# Substitutions in a minibinder against precorrin-2 dehydrogenase

The target is precorrin-2 dehydrogenase from Lachnospiraceae, possibly a single domain of it.

Target sequence: MKKPFFPMFVDLSEKRIVIVGGGKVAARRACTLAAFASDILVASPEAEEEIHQLERDKVLKWYRGTYHESLLDKADIVLAATDDAALNEEVARCCRKRGILVNTSHKKELCDFYFPAVAIQGNVVAGITASGQDHAKARKAAGQIRLALKDLEKEDISTNE

Starting binder sequence: SEDLELYKRELEELRKDANQLRREIRRFEKSAQNGNKAIADKLKRKALQIIANFAMLAEASDDIEDKEFKKEKESLKKSLRSVTDLFNEVKAKQ

Co-folded model of the target and the binder:
């Protein structure tokens, strides 16, 4: 990839998001997306306790089972976030056939978009990527931005007199 | 390191607290009247943002220095305390 992806802010409030996988990566993606989207399905045979908590809080729905293609029905965005590369590639192939935007956790070349590191303070959102190549650098940068944004926290909390 | 593992455990507990707060705000919102319903919705959204920031910090735990992790954790803890305090004030007035 010669040029970086252009950052765009997308309205996810009416979008259906399917996360294939129930591990720590899937759980963290779901937590981040919960601040932006309301229709999140996690599909996996097993799930981290964090996903169970989110389901109890009605933040997401959990499909307990192995992946099958019909789980992608009406999905706008799919995250293939399993530790099984072959499964992630099958999910990506199915998404392309259906015209669904897909991100895979294991291979950037299969991604239509990068999942950003995010910093949020009030109505200010920063999304950071190192073009899908250096997630650690992106996470470090997001942390520094998050700290820099904390001065806005006082304004957000105190201005609602 | 041992300090990092302590900070990770503290982060996990703070995340549980944030989710509990969100649940309490949601319950209050259902019975709230007029302006209190709007305030409760705003506090619920702030709790979700804090939860998202906790998740991102947890993901970064092996990528950043212990000192930076601690700074972010403490910043988010203060944010959570501020939302909790405001919610308790709103609750006390209804």
């Amino acid at each position: 990839m010669k040029k970086p992806f252009f950052p765009m802010f997308v309205d996810l409030s009416e979008k259906r998001i399917v996360i294939v996988g129930g591990g720590k990566v899937a759980a963290r993606r779901a937590c981040t997306l919960a601040a932006f989207a309301s229709d999140i399905l996690v599909a996996s045979p097993e799930a981290e306790e964090e996903i169970h908590q989110l389901e109890r809080d009605k933040v997401l729905k959990w499909y307990r089972g192995t992946y099958h293609e019909s789980l992608l029905d009406k999905a706008d965005i799919v995250l293939a976030a399993t530790d099984d590369a072959a499964l992630n590639e099958e999910v990506a192939r199915c998404c392309r056939k259906r015209g669904i935007l897909v991100n895979t956790s294991h291979k950037k070349e299969l991604c239509d978009f990068y999942f950003p590191a995010v910093a949020i303070q009030g109505n200010v959102v920063a999304g950071i990527t190192a073009s899908g190549q250096d997630h650690a650098k992106a996470r470090k940068a997001a942390g520094q931005i998050r700290l820099a944004l904390k001065d806005l926290e006082k304004e957000d909390i105190s201005t609602n007199e | 390191s041992e300090d990092l593992e302590l900070y990770k455990r503290e982060l996990e507990e703070l995340r549980k607290d944030a989710n509990q707060l969100r649940r309490e705000i949601r319950r209050f919102e259902k019975s709230a009247q007029n302006g209190n319903k709007a305030i409760a919705d705003k506090l619920k959204r702030k709790a979700l943002q804090i939860i998202a920031n906790f998740a991102m910090l947890a993901e970064a735990s092996d990528d950043i220095e212990d000192k930076e992790f601690k700074k972010e954790k403490e910043s988010l803890k203060k944010s959570l305390r501020s939302v909790t305090d405001l919610f308790n004030e709103v609750k006390a007035k209804q």

Every structure and binding effect described here is a computed prediction, and none has been measured.

## Helix 2 beside the target's Arg28

The first step makes the substitution E59R in helix 2 of the binder. Glu59 lies against the target's Arg28 and Arg139 and forms salt bridges with its Arg29 and Arg139. The change is predicted to weaken binding greatly, so the starting design remains the baseline. The calculation finds no reliable placement for the variant. Charge repulsion is the likely cause, since an acid surrounded by arginines has become another arginine.

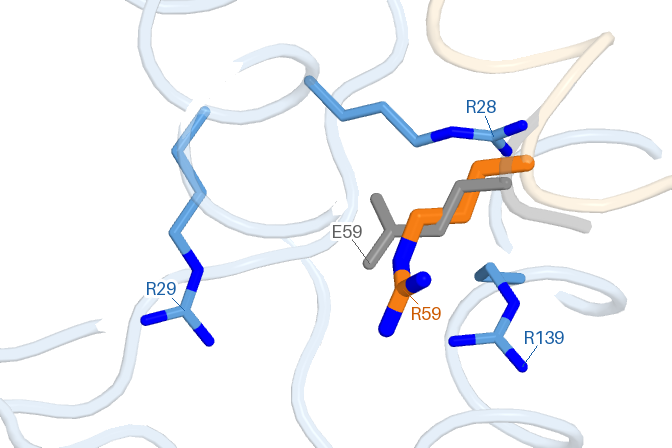
Close-up of E59R with target residues Arg28, Arg29 and Arg139, showing the old side chain in gray, the new one in orange and the target's residues in blue. Each close-up shows one of several predicted models, with close polar atoms joined by dashes; the description keeps to bonds found in a majority of the models.

Next comes A55Q, a turn earlier in the same helix, where Ala55 rests on the target's Cys31. The calculation strongly disfavors it, and the baseline stays. Again the binder has no dependable bound position, so there are no new contacts to inspect. A site that accommodates a methyl group may lack room for glutamine.

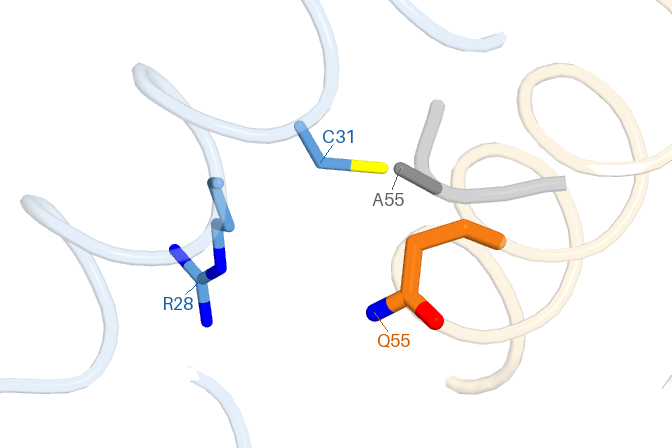
Close-up of A55Q with target residues Arg28 and Cys31.

## Contacts across the three helices

Step 3 introduces N19M in helix 1, where Asn19 only grazes the target's Asp57. The variant is predicted to bind much more tightly and becomes the baseline. Met19 settles against the target's Leu54, Asp57 and Val59, and the binder's Arg26 gains a salt bridge with that same aspartate. The long, flexible, nonpolar side chain probably reaches a hydrophobic patch that asparagine cannot use.

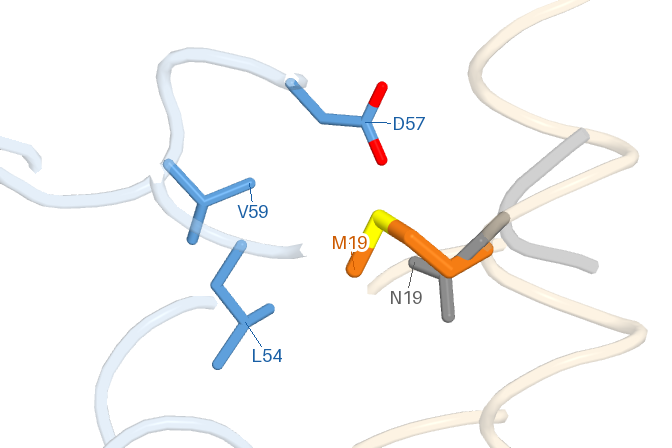
Close-up of N19M with target residues Leu54, Asp57 and Val59.

In helix 3, S75N replaces a serine that makes only glancing contact with the target's Leu147 and Lys150. Predicted binding is about the same, and the substitution is not kept. Asn75 does lean on the target's Lys150, but contact with a mobile surface side chain may be worth little.

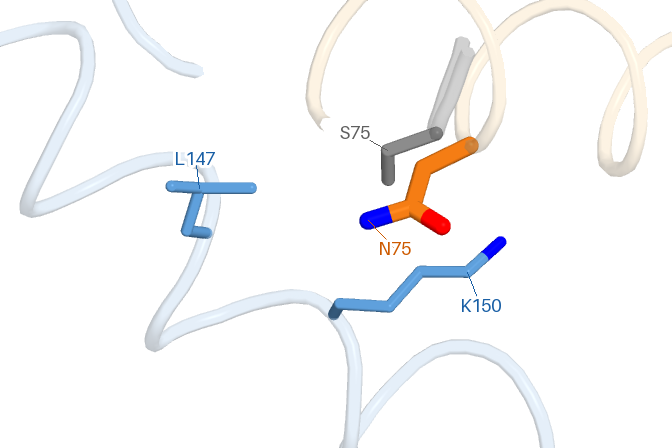
Close-up of S75N with target residues Leu147 and Lys150.

Step 5 returns to helix 2 with A60T. Ala60 sits against the target's Arg139. This substitution is predicted to weaken binding sharply and is set aside. Thr60 touches the same arginine, while farther away the binder's Met19 slips off the target's Val59. The local contacts do not explain so large a penalty, although threonine's branched side chain suits a helix less well than alanine and may crowd the site.

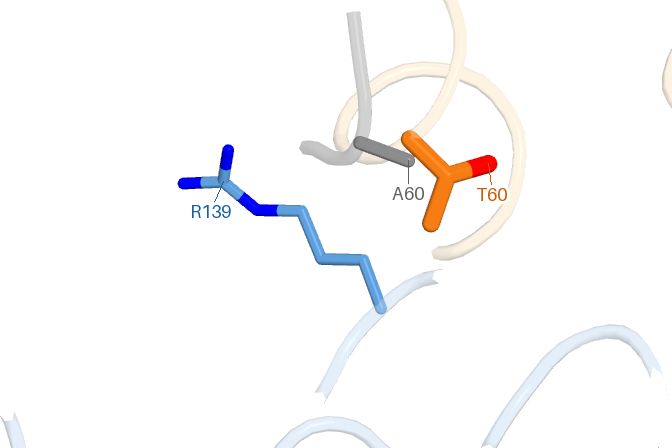
Close-up of A60T with target residue Arg139.

The sixth step combines M56W in helix 2 with S82D in helix 3. Met56 nestles among the target's Thr32, Phe115, Ala117 and Val118, whereas Ser82 just brushes its Ile157. The pair is strongly disfavored by the calculation, and neither is retained. No trustworthy complex emerges. Tryptophan could be too bulky for the space methionine fills, but its effect cannot be separated from that of the new aspartate.

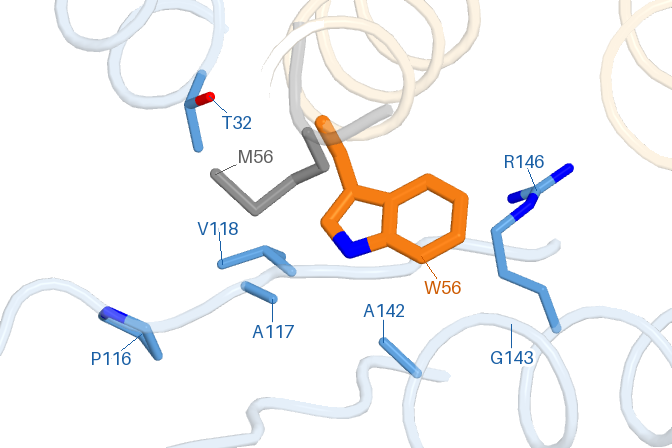
Close-up of M56W with target residues Thr32, Pro116, Ala117, Val118, Ala142, Gly143 and Arg146.

M19V revisits helix 1, where the baseline's methionine covers the target's Leu54, Asp57 and Val59. The valine variant is predicted to bind far more weakly, so methionine stays. Val19 scarcely reaches the target's Gln53 and Asp57 and leaves the hydrophobic patch uncovered. Taken together, asparagine, methionine and valine suggest that this position needs length, and that being nonpolar is not enough.

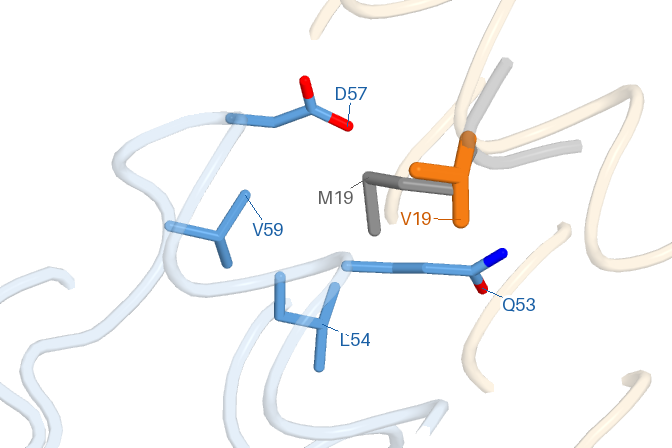
Close-up of M19V with target residues Gln53, Leu54, Asp57 and Val59.

## The target's strand and the binder's neighboring loop

Step 8 makes M56Q alone, replacing the methionine that contacts the target's Thr32, Phe115, Ala117 and Val118. It is predicted to strengthen binding and joins N19M in the baseline. Gln56 keeps the packing against the target's Ala117 and Val118 and adds hydrogen bonds to its Thr32 and to the backbone of its Val118. Glutamine is close to methionine in size, so it plausibly fills the same space while satisfying polar groups that methionine leaves without a partner.

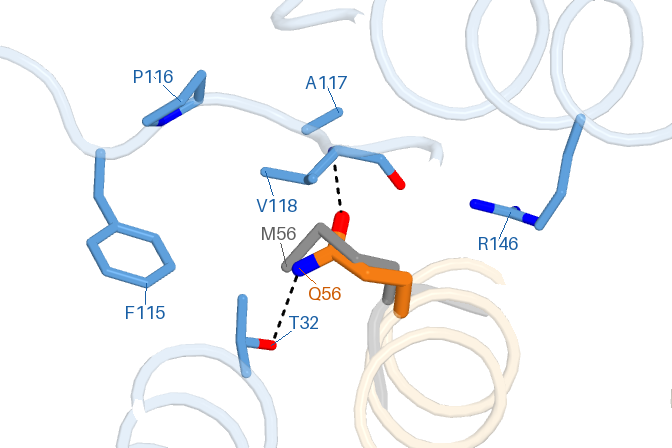
Close-up of M56Q with target residues Thr32, Phe115, Pro116, Ala117, Val118 and Arg146.

D66E lengthens an acidic residue in the loop after helix 2, where Asp66 has no lasting contact with the target. The calculation shows no clear preference, and the baseline is unchanged. Glu66 also stays clear of the target, as might be expected of a conservative change outside the interface.

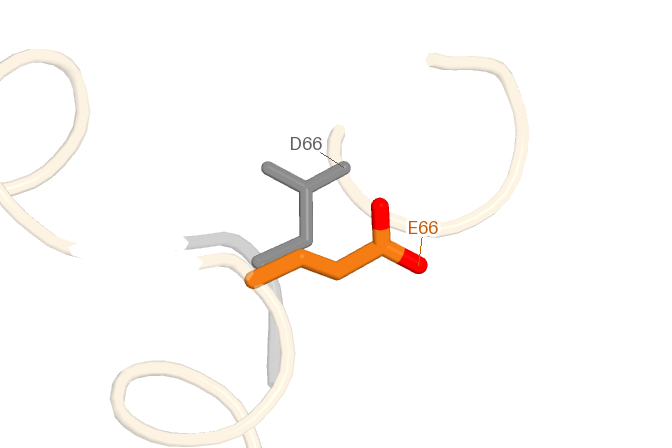
Close-up of D66E, with no target residue near enough to be drawn.

Step 10 tests N53D in helix 2. Asn53 forms a hydrogen bond with the backbone of the target's Ile120 and lies against its Arg146. A large loss in binding is predicted, and asparagine is kept. Asp53 gains a salt bridge with the target's Arg146 but loses the backbone bond. Asparagine's amide can donate a hydrogen bond, which a charged aspartate cannot, and the new ion pair apparently fails to make up the difference.

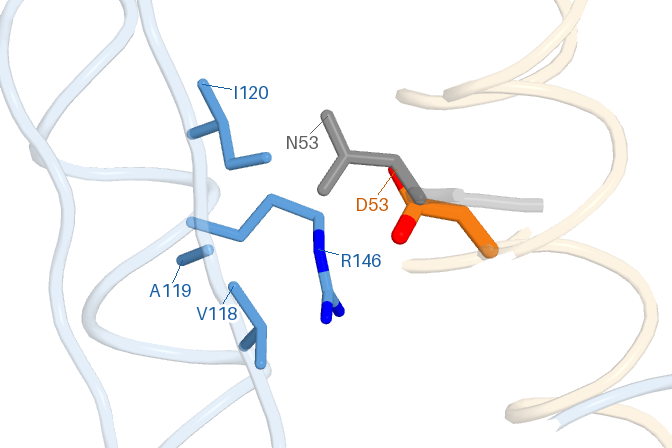
Close-up of N53D with target residues Val118, Ala119, Ile120 and Arg146.

## Helix 3

Two substitutions in helix 3, E72Q and V83T, make up step 11. Glu72 contacts the target's Gly143 and Leu147 and forms a salt bridge with its Arg146, while Val83 has no persistent partner on the target. The pair is favored by the calculation, and both enter the baseline.

Neither new residue holds a steady contact with the target. Instead the binder shifts, and helix 1 meets the target helix that Glu72 had touched. The binder's Asp3 now forms a salt bridge with the target's Lys140, and its Leu6 lies against that lysine and the target's Gln144. The gain may come from this new arrangement, but neither substitution can be credited alone.

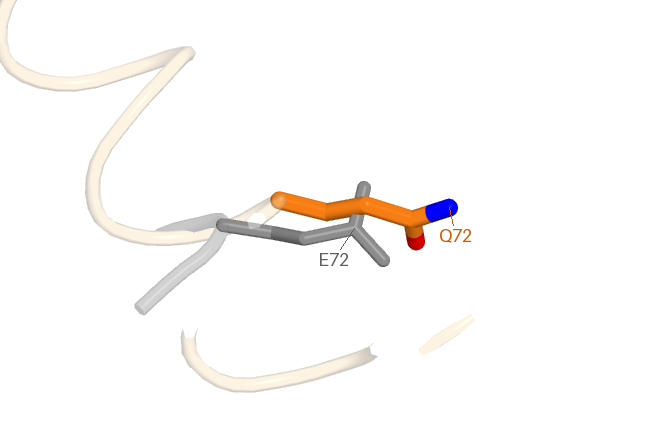
Close-up of E72Q with the old binder laid onto the new pose and no target residue near enough to be drawn.

## Helix 2 beside the target's Thr32 and Ala35

Step 12 makes A52N in helix 2, where Ala52 rests on the target's Thr32. The variant is predicted to bind much more weakly and is dropped. Asn52 forms hydrogen bonds with the target's Thr32 and Val118 backbone and touches its Ile120, while the binder's Gln56 loses its own bond to that threonine. The larger side chain may crowd the site and compete for partners that were already satisfied. Added contacts need not mean a better fit.

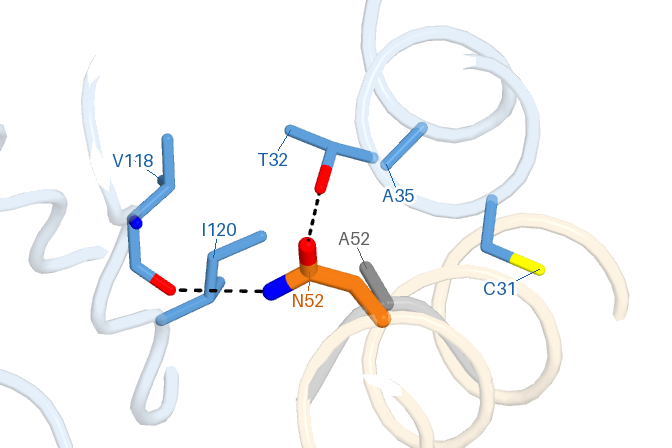
Close-up of A52N with target residues Cys31, Thr32, Ala35, Val118 and Ile120.

Earlier in that helix, R45Q replaces an arginine with no regular contact on the target. Binding is predicted to be essentially unchanged, so the baseline stands. Gln45 gains a hydrogen bond to the backbone of the target's Ala35, while the binder's Asn53 loses one to the target's Arg146. A bond at the rim, where water competes for the same groups, probably adds little.

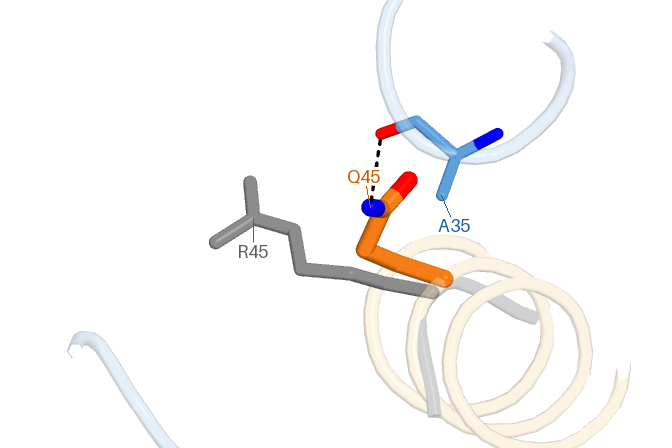
Close-up of R45Q with target residue Ala35.

## The starts of helices 1 and 3

L6F enlarges a residue in helix 1, where Leu6 lies on the target's Lys140 and Gln144. The calculation neither favors nor disfavors it, and leucine is retained. Phe6 contacts the target's Gly143, Gln144 and Leu147, while the binder's Glu10 loses its contact with that leucine. The ring seems to trade one set of contacts for another of similar value.

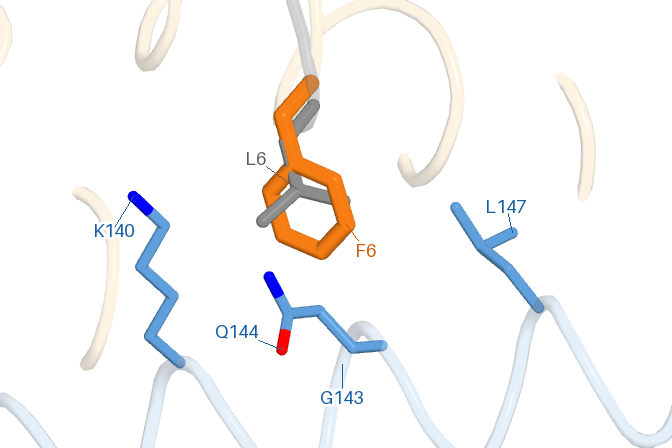
Close-up of L6F with target residues Lys140, Gly143, Gln144 and Leu147.

Step 15 reverses a charge in helix 3 with K67E, at a lysine that makes no sustained contact with the target. Predicted binding hardly moves, and the substitution is not carried forward. Glu67 likewise finds no partner, which suggests that charge matters little at this position.

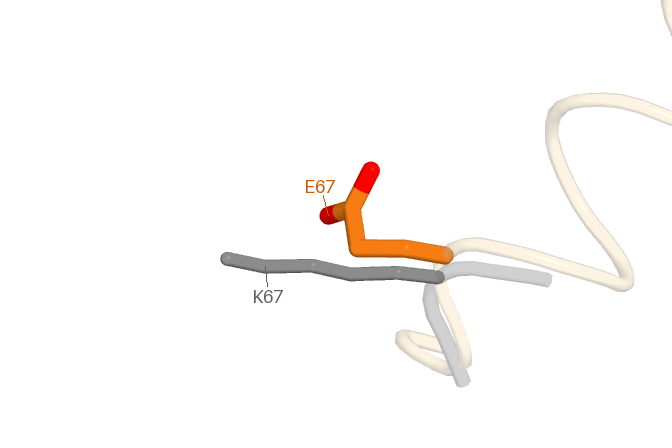
Close-up of K67E, with no target residue near enough to be drawn.

## What the target wants from a binder

The best design is the baseline from step 11, carrying N19M, M56Q, E72Q and V83T. It is predicted to bind much more tightly than the starting design, and its interface is modelled with confidence.

Final binder sequence: SEDLELYKRELEELRKDAMQLRREIRRFEKSAQNGNKAIADKLKRKALQIIANFAQLAEASDDIEDKEFKKQKESLKKSLRSTTDLFNEVKAKQ

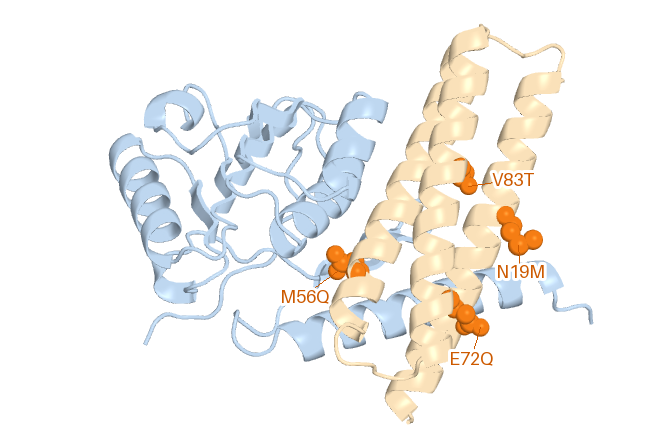
The whole final complex, with the target in pale blue, the binder in pale orange and the side chains that differ from the start as orange spheres.

The predictions favor an interface built around the binder's helix 2. They favor amide side chains at Asn53 and Gln56, which bond to the target's backbone at Ile120 and Val118, and an acid at Glu59, facing the target's Arg28, Arg29 and Arg139. They also favor keeping the binder's Ala52, Ala55 and Ala60 small, since the one larger residue tried at each is strongly disfavored.

At binder position 19, the calculation prefers long, nonpolar methionine to asparagine or valine. That preference comes from the earlier pose, however, and Met19 is not among the final contacts. In the final model, the binder's Asp3, Glu10, Glu13 and Asp17 pair with the target's Lys140, Arg146, Lys154 and Lys150, respectively, while helix 3 meets the target's Glu50, Gln53 and Asp57. These contacts are not tested individually. The substitutions tried at binder positions 6, 45, 66, 67 and 75 make little predicted difference.

The predictions argue against placing a positive charge in the target's arginine cluster, enlarging the alanines of helix 2, or giving up the hydrogen bond to the target's Ile120 backbone for a salt bridge.